User: A tryptophan sits on a helix of this target, right beside a glutamate. The target is a DUF2384 domain-containing protein from Gammaproteobacteria, and the binder is an antibody Fv.

Target sequence: MADNDMTGIERTAIEWLETMRAEDRWNLTMDEMCVLLAASKDQYKTWLELASDEVDFELDEDTLMRASLLAGVHKALALTSPSGQEYAFFNRASKASPFDGRTAKELLLDEPSIEQLFLVRNYFGSRM

Starting Fv: VH: EVQLQQSGAELVRPGASVKLSCTASGFDFDYYLMHWVKQRPEQGLEWIGRILALVGFTEYDPSFQGKATITADTSSNTAYLELSSLTSEDTAVYYCTRNLGISGRPLAYWGQGTSVTVSS VL: DIQMTQSPASLSASVGETVTITCRASGNIKNKLAWYQQKQGKSPQLLVYNANTLADGVPSRFSGSGSGTQYSLKINSLQPEDFGSYYCQHSLFLKPITFGGGTKLEVK

Modelled complex:
């Protein structure tokens, strides 16, 4: 059975991230998504074109880790939020450290380090 | 072998909710988009939405926003479709289906369907 | 959103005939089109994807063609098992999935 190969996982990740940029989801501009991924706008556009054409590509280690951590943030919110609220909670201000009155979006755009992504993912994951 | 086994037929009253299940085997469940499709008696196919369990990502056709909720349980390899505020328009067969590949988009594998009948 | 217009809605034919079903998209779908067969009382089955690629196990009497906004499914030398309903569906990246309205192929 040929259907278990992992070909296309990068393409699927990019499709998911582009969908999450929507105004009713994370509400990120392309520039903001690129900040979170440590990627240039030209790189991101190229990945979208390759995914659309069903052409494989690789993400560098840093960008792959960032995408994985963002997926972990969303997974934690999807598991712990009331149905339909998981996107709103990404944009909900929290007084808890490390947010200190900011939303996850604001915090991560202000401080887009892998360490900060870990802290945010772990914060939401601990509430599971 | 890829298999999608759906839950049994449902007879429900208007205004109630129902939750259908689709248990997958033969592939790495988390990595594939799982879809739900509606077919009213003697009518065509309507895409409801999809889920990628790996990240908890869902997407719905606009006409099913607020009607349908798609979830998944990775520990049991099961996708769910919940339909709320049922009316006679929700009487249909509901299919779960999987993409051909992780990134391929044609709907290559189909469950056997679950019949939902909403009776007054 | 891309709308799919499928024709004819129903078609009567005899075993051995050749039939063609068409599907028109409201915008260019770049050959990202699939065809499905649904026999009475059964789940749909994938026949063709990417406009002209036969799915595994599909007989060669089925063929898909087209580009841009116009696509066709051709069935040469109909067999008794070919009667049922046929649906087109686009699979364009980042667009909501939609199906055509279907074509019911009946024995004459």
């Amino acid at each position: 059975m040929a259907d278990n190969d992992m070909t296309g996982i990068e393409r699927t990740a990019i499709e998911w991230l582009e969908t999450m940029r929507a105004e009713d989801r994370w509400n990120l501009t392309m520039d903001e998504m690129c900040v979170l991924l440590a990627a240039s706008k030209d790189q991101y556009k190229t990945w979208l074109e390759l995914a659309s054409d069903e052409v494989d590509f690789e993400l560098d280690e840093d960008t792959l880790m960032r995408a994985s951590l963002l997926a972990g943030v969303h997974k934690a919110l999807a598991l712990t939020s009331p149905s339909g609220q998981e996107y709103a909670f990404f944009n909900r201000a929290s007084k808890a450290s490390p947010f200190d009155g900011r939303t996850a979006k604001e915090l991560l755009l202000d401080e887009p380090s892998i360490e900060q992504l870990f802290l945010v993912r772990n914060y939401f994951g601990s509430r599971m | 072998e890829v298999q999608l086994q759906q839950s049994g037929a449902e007879l429900v009253r208007p205004g109630a909710s129902v939750k259908l299940s689709c248990t997958a085997s033969g592939f790495d469940f988390d990595y594939y988009l799982m879809h739900w499709v509606k077919q009213r008696p003697e009518q065509g196919l309507e895409w409801i939405g999809r889920i990628l369990a790996l990240v908890g990502f869902t997407e719905y056709d606009p006409s099913f926003q607020g009607k349908a909720t798609i979830t998944a349980d990775t520990s049991s390899n099961t996708a769910y479709l919940e339909l709320s505020s049922l009316t006679s328009e929700d009487t249909a067969v509901y299919y779960c289906t999987r993409n051909l590949g992780i990134s391929g988009r044609p709907l290559a594998y189909w469950g056997q369907g679950t019949s939902v009948t909403v009776s007054s | 959103d891309i709308q799919m217009t499928q024709s004819p809605a129903s078609l009567s034919a005899s075993v051995g005939e050749t039939v063609t079903i068409t599907c028109r998209a409201s915008g260019n779908i770049k050959n990202k089109l699939a065809w499905y067969q649904q026999k009475q009382g059964k789940s749909p089955q994938l026949l063709v994807y990417n406009a002209n690629t036969l799915a595994d196990g599909v007989p060669s009497r089925f063929s898909g063609s087209g580009s841009g906004t116009q696509y066709s499914l051709k069935i040469n030398s109909l067999q008794p098992e070919d009667f049922g309903s046929y649906y087109c569906q686009h699979s364009l990246f980042l667009k909501p999935i939609t199906f055509g309205g279907g074509t019911k192929l009946e024995v004459k």

How do they meet?

Reply: All structures and binding effects here are computed, not measured. That tryptophan, target W16, lies against heavy-chain V55 and F57, while target E15 forms salt bridges with heavy-chain R50 and R105. Numbering runs sequentially along each chain, not by an antibody scheme.

User: What happens with heavy-chain V55I and light-chain K32R?

Reply: Predicted binding is improved, and this mutant becomes the current lead. In CDR-H2, isoleucine meets target W16 and A71 as valine does, but with an extra carbon. In CDR-L1, arginine keeps lysine's salt bridge to target E54 and adds hydrogen bonds to the backbone of target S52 and D53. Either fuller packing or the branched guanidinium group could be helping.

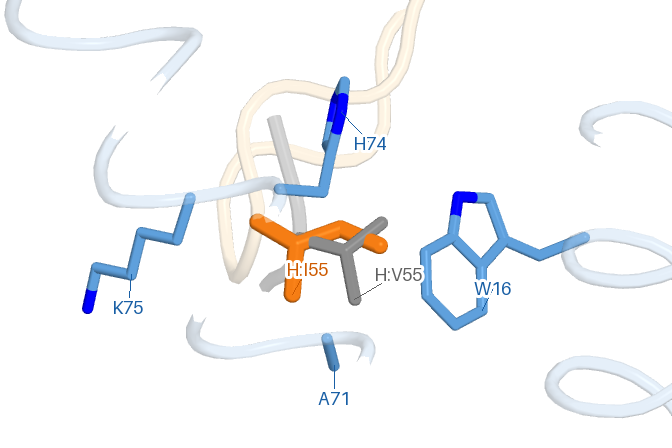
Heavy-chain V55I, with the old side chain gray, the new one orange, and target W16, A71, H74 and K75 blue. The close-ups each come from a single predicted structure, whose polar contacts are dashed; the description keeps to bonds found in a majority of the models.

User: And heavy-chain L52K with heavy-chain R105K?

Reply: Computed binding goes down sharply. In the current lead, the leucine grazes target T12 and the arginine pairs with target E15. The mutant cannot be placed reliably. Lysine may fail to reproduce arginine's geometry, or its charge may be unwelcome in place of leucine.

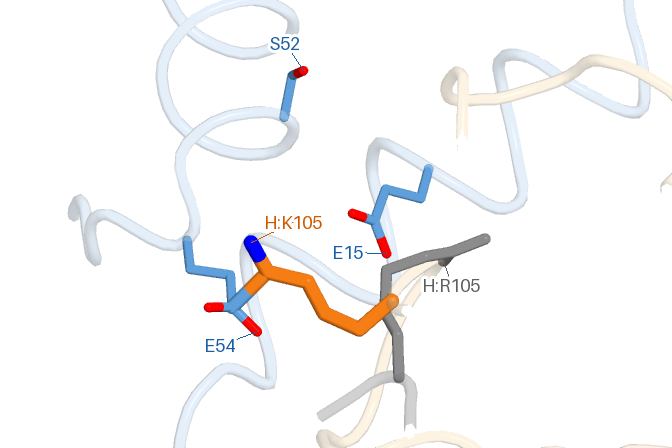
Heavy-chain R105K with target E15, S52 and E54.

User: What about heavy-chain S103Q and light-chain F93L?

Reply: The pair is predicted to be severely damaging. The CDR-H3 serine sits against target G8 and hydrogen-bonds to target R11, while the CDR-L3 phenylalanine rests on target E15, L48, A51 and S52. With no dependable model of the mutant, crowding by glutamine and loss of the ring are both possible causes.

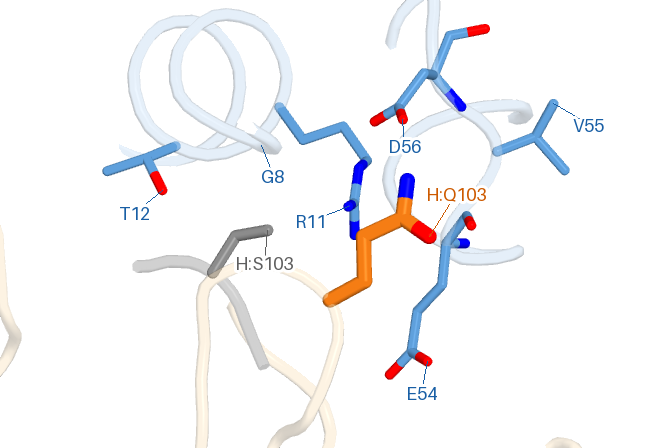
Heavy-chain S103Q, laid onto the earlier design's pose, with target G8, R11, T12 and E54.

User: How does heavy-chain D28N fare?

Reply: It is expected to enhance affinity and joins the current lead. The CDR-H1 aspartate has no stable target contact, and asparagine only brushes target N4. So faint a contact explains little, although removing a negative charge may suit this acidic target.

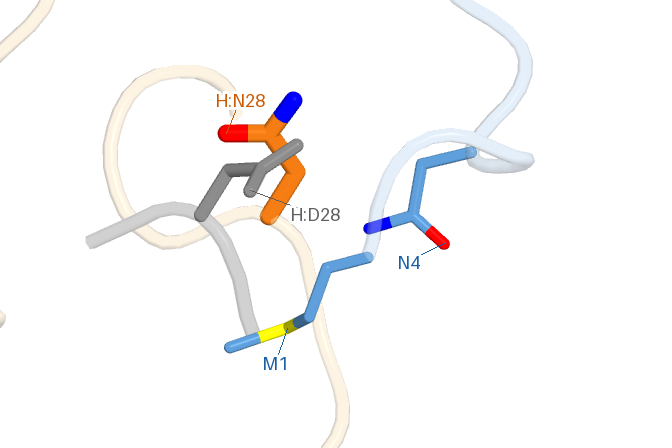
Heavy-chain D28N with target M1 and N4.

User: What do heavy-chain Y31W and light-chain F93K do?

Reply: Predicted binding is greatly reduced. The CDR-H1 tyrosine lies against target M6, and tryptophan may be too bulky there. Lysine replaces the ring covering target L48 and A51 with a flexible, charged chain. The mutant's placement is uncertain, and neither edit can be singled out.

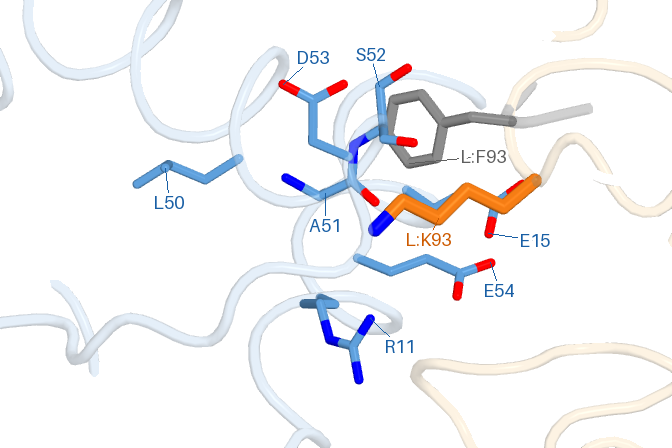
Light-chain F93K, laid onto the earlier design's pose, with target R11, E15, A51 and S52.

User: And heavy-chain G56E with heavy-chain I102R?

Reply: Computed binding goes down. In CDR-H2, glycine's backbone hydrogen bond to target H74 gives way to glutamate leaning on target K75 and L79. In CDR-H3, isoleucine's packing against target M6 and I9 disappears, with arginine merely skimming target D5, T7 and T12. Heavy-chain Y31 and S103 also lose their packing against target M6 and G8, respectively, suggesting that this side of the interface loosens.

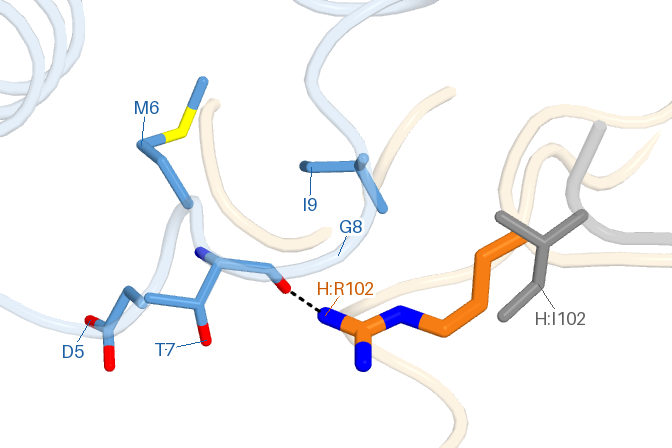
Heavy-chain I102R with target D5, M6, T7, G8 and I9.

User: What if heavy-chain I55V restores the starting valine?

Reply: That is expected to reduce affinity substantially, so isoleucine stays. Both residues touch target W16 and A71. Elsewhere, heavy-chain A53 gains a backbone hydrogen bond to target K75, light-chain L94 loses one to target E15, and heavy-chain E59 no longer sits near that like charge. These shifts hardly explain the size of the drop, but the isolated edit suggests that isoleucine's extra carbon matters.

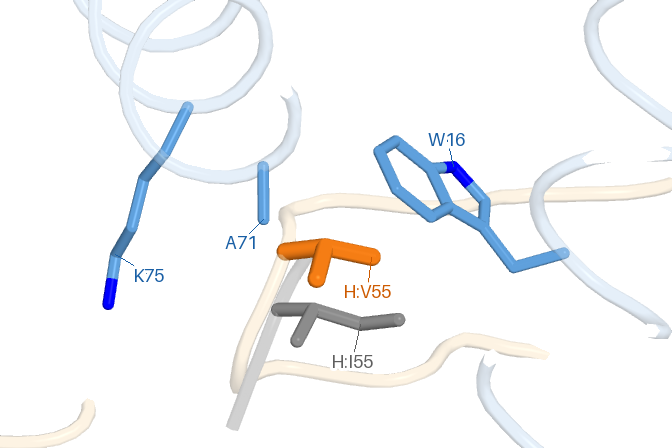
Heavy-chain I55V with target W16, A71 and K75.

User: How about heavy-chain F27N with light-chain R32L?

Reply: Together they are predicted to be highly damaging, and no trustworthy complex emerges. Leucine cannot supply arginine's salt bridge to target E54 or its hydrogen bonds to the backbone of target S52 and D53. The phenylalanine has no lasting target contact but may support CDR-H1, so its loss could also contribute.

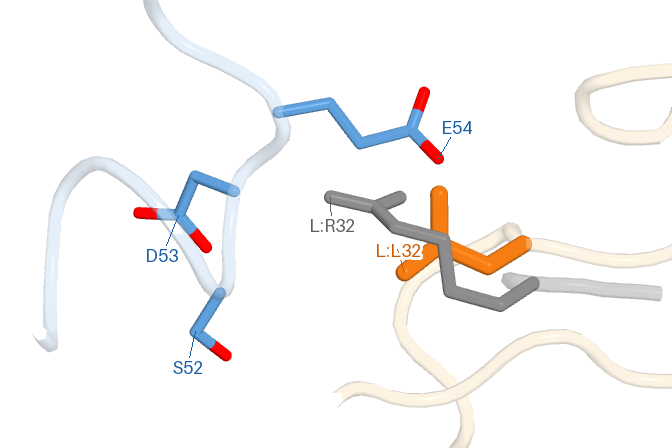
Light-chain R32L with target S52, D53 and E54.

User: What does heavy-chain I102S do alone?

Reply: Predicted binding is reduced. Isoleucine nestles against target M6 and I9, whereas serine makes no consistent contact. Both small serine and long, charged arginine forfeit that packing, which suggests this patch prefers a hydrophobic partner.

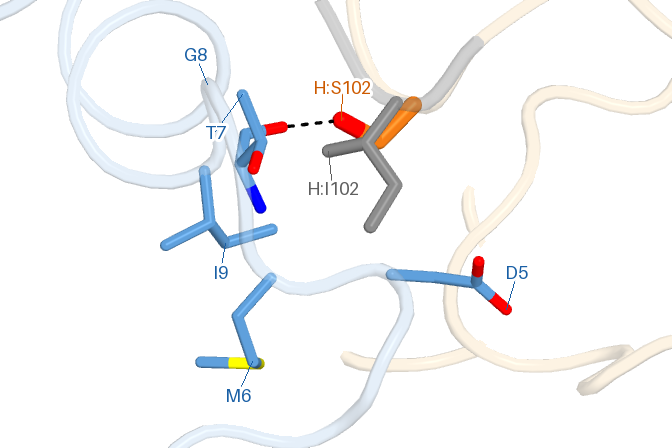
Heavy-chain I102S with target D5, M6, T7, G8 and I9.

User: And heavy-chain N28R with heavy-chain L33V?

Reply: Computed binding goes down steeply. Arginine loses asparagine's faint touch on target N4, while valine just reaches target T12, where leucine has no regular contact. Such small differences leave the result unexplained, though both edits could alter the shape of CDR-H1.

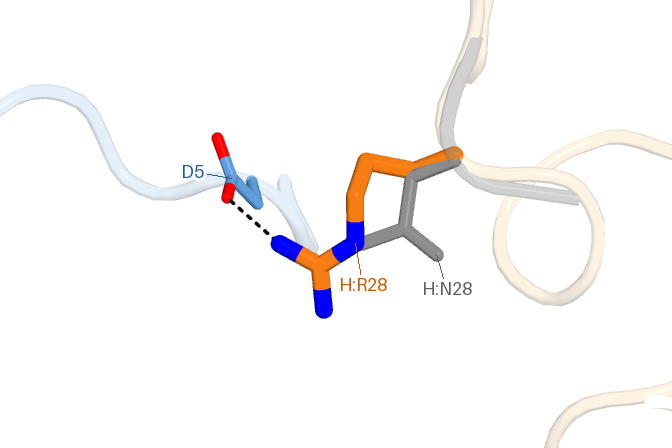
Heavy-chain N28R with target D5, the old binder laid onto the new pose.

User: What comes of light-chain N50S and light-chain L94Y?

Reply: They are expected to reduce affinity greatly. The CDR-L2 asparagine lightly touches target E54. The CDR-L3 leucine lies against target E15 and E18, and its backbone hydrogen-bonds to the former. Tyrosine might be too large beside that helix, but this is a guess, since the edits come together and the mutant has no reliable placement.

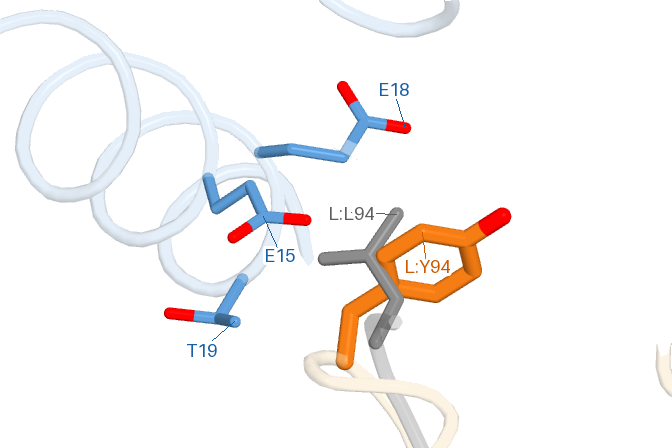
Light-chain L94Y with target E15, E18 and T19.

User: What about heavy-chain F57S?

Reply: It is predicted to be tolerated, with binding about unchanged, and the current lead keeps phenylalanine. The ring covers target W16 and T19, whereas serine only grazes target W16 and H74, and heavy-chain G56 loses its backbone hydrogen bond to the latter. However, heavy-chain E59 leaves the like charge of target E15, gaining a hydrogen bond to target T19 and a salt bridge to target R25. Those polar gains may offset the lost packing.

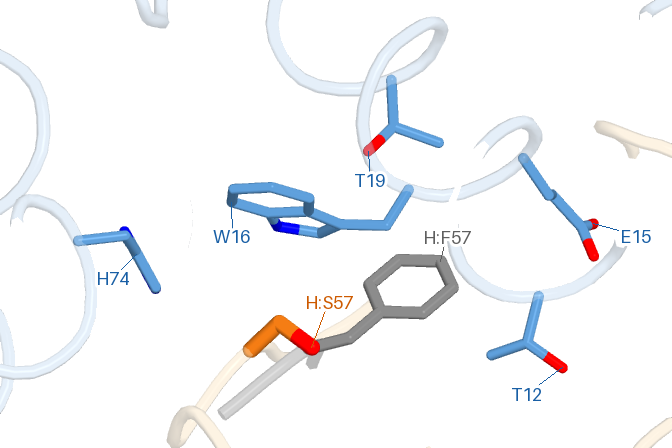
Heavy-chain F57S with target T12, E15, W16, T19 and H74.

User: And heavy-chain F27R with heavy-chain Y31H?

Reply: Predicted binding is much reduced. Histidine meets target M6 just as tyrosine does, and neither residue at heavy-chain position 27 holds a target contact. Farther away, heavy-chain F57 leaves target T19, heavy-chain T58 loses its backbone hydrogen bond to target R25, and heavy-chain E59 moves away from target E15. A disturbed CDR-H1 may be shifting how the whole Fv sits.

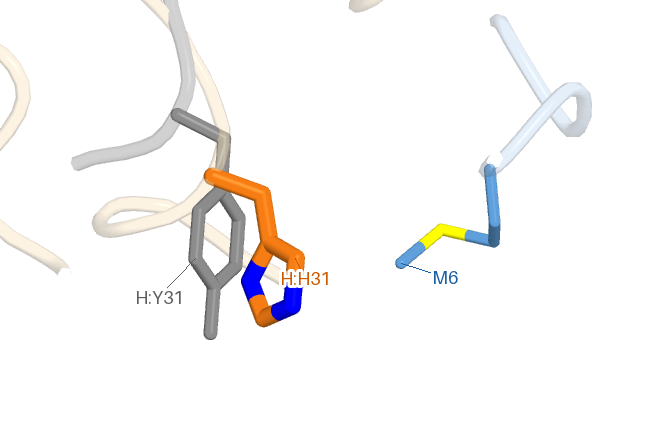
Heavy-chain Y31H with target M6.

User: How does light-chain F93G fare?

Reply: This edit is predicted to be severely damaging. Glycine removes the entire side chain that spans target E15, L48, A51 and S52, and the mutant has no well-defined binding orientation. Here the position is isolated. Lost ring packing is a plausible cause, consistent with the leucine and lysine mutants, though glycine may also loosen the loop.

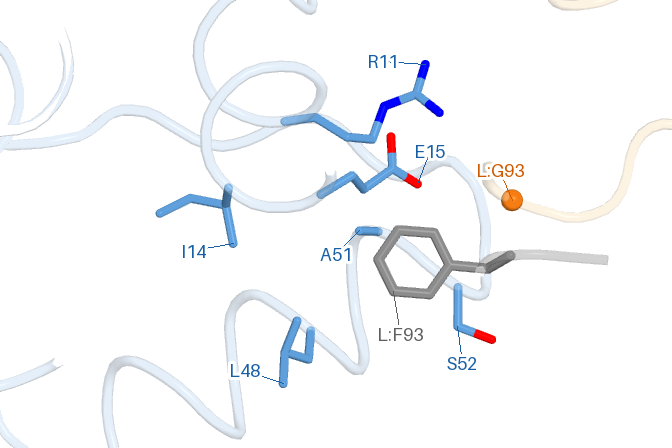
Light-chain F93G with target R11, I14, E15, L48, A51 and S52.

User: What happens with heavy-chain L33Y?

Reply: It is predicted to be advantageous and enters the current lead. Leucine makes no persistent contact, while the longer tyrosine brushes target T12, E15 and W16. Heavy-chain F57 gains packing against target M20, light-chain N50 hydrogen-bonds to target E54, and heavy-chain E59 is no longer near target E15. Backbone hydrogen bonds from heavy-chain G56 and light-chain L94 to the target are lost. The benefit may come as much from this resettling as from the ring's own light contacts.

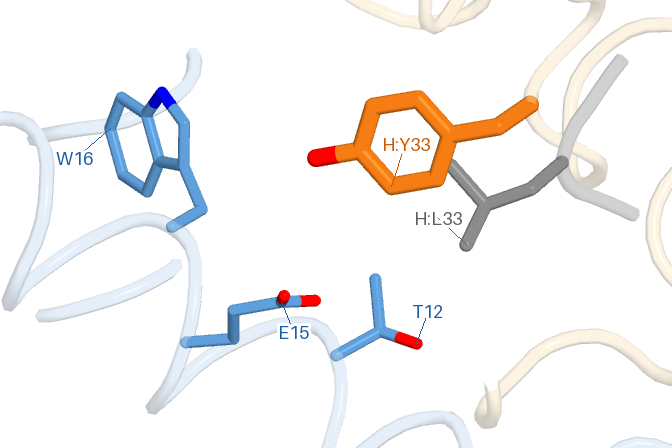
Heavy-chain L33Y with target T12, E15 and W16.

User: Which design is best overall?

Reply: It carries heavy-chain D28N, L33Y and V55I with light-chain K32R. Its predicted binding is greatly improved over the start, and its interface is modelled with confidence.

Final Fv: VH: EVQLQQSGAELVRPGASVKLSCTASGFNFDYYYMHWVKQRPEQGLEWIGRILALIGFTEYDPSFQGKATITADTSSNTAYLELSSLTSEDTAVYYCTRNLGISGRPLAYWGQGTSVTVSS VL: DIQMTQSPASLSASVGETVTITCRASGNIKNRLAWYQQKQGKSPQLLVYNANTLADGVPSRFSGSGSGTQYSLKINSLQPEDFGSYYCQHSLFLKPITFGGGTKLEVK

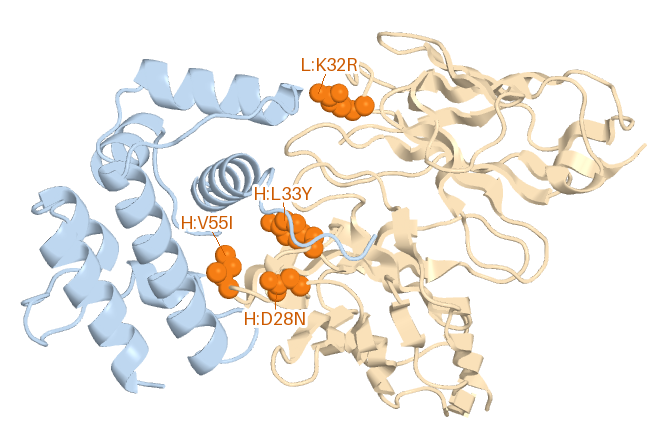
The whole final complex, with the target pale blue, the binder pale orange and side chains that differ from the start as orange spheres.

User: So what does this target want from a binder?

Reply: The predictions favor hydrophobic packing on three patches: light-chain F93 against target E15, L48, A51 and S52, heavy-chain I55 against target W16 and A71, and heavy-chain I102 against target M6 and I9. Single edits support each, as they do tyrosine at heavy-chain position 33 and neutral asparagine over aspartate at heavy-chain position 28.

With less certainty, they favor keeping heavy-chain Y31 and light-chain L94 for packing, small heavy-chain S103 beside target G8 and R11, and arginines facing the acidic surface. Light-chain R32 meets target S52 through E54, and heavy-chain R50, which is never varied, pairs with target E15.

Heavy-chain F57 can give way to serine with little computed effect. The predictions argue against shrinking the three hydrophobic anchors or making them polar, and they suggest caution with heavy-chain F27, which may matter without touching the target.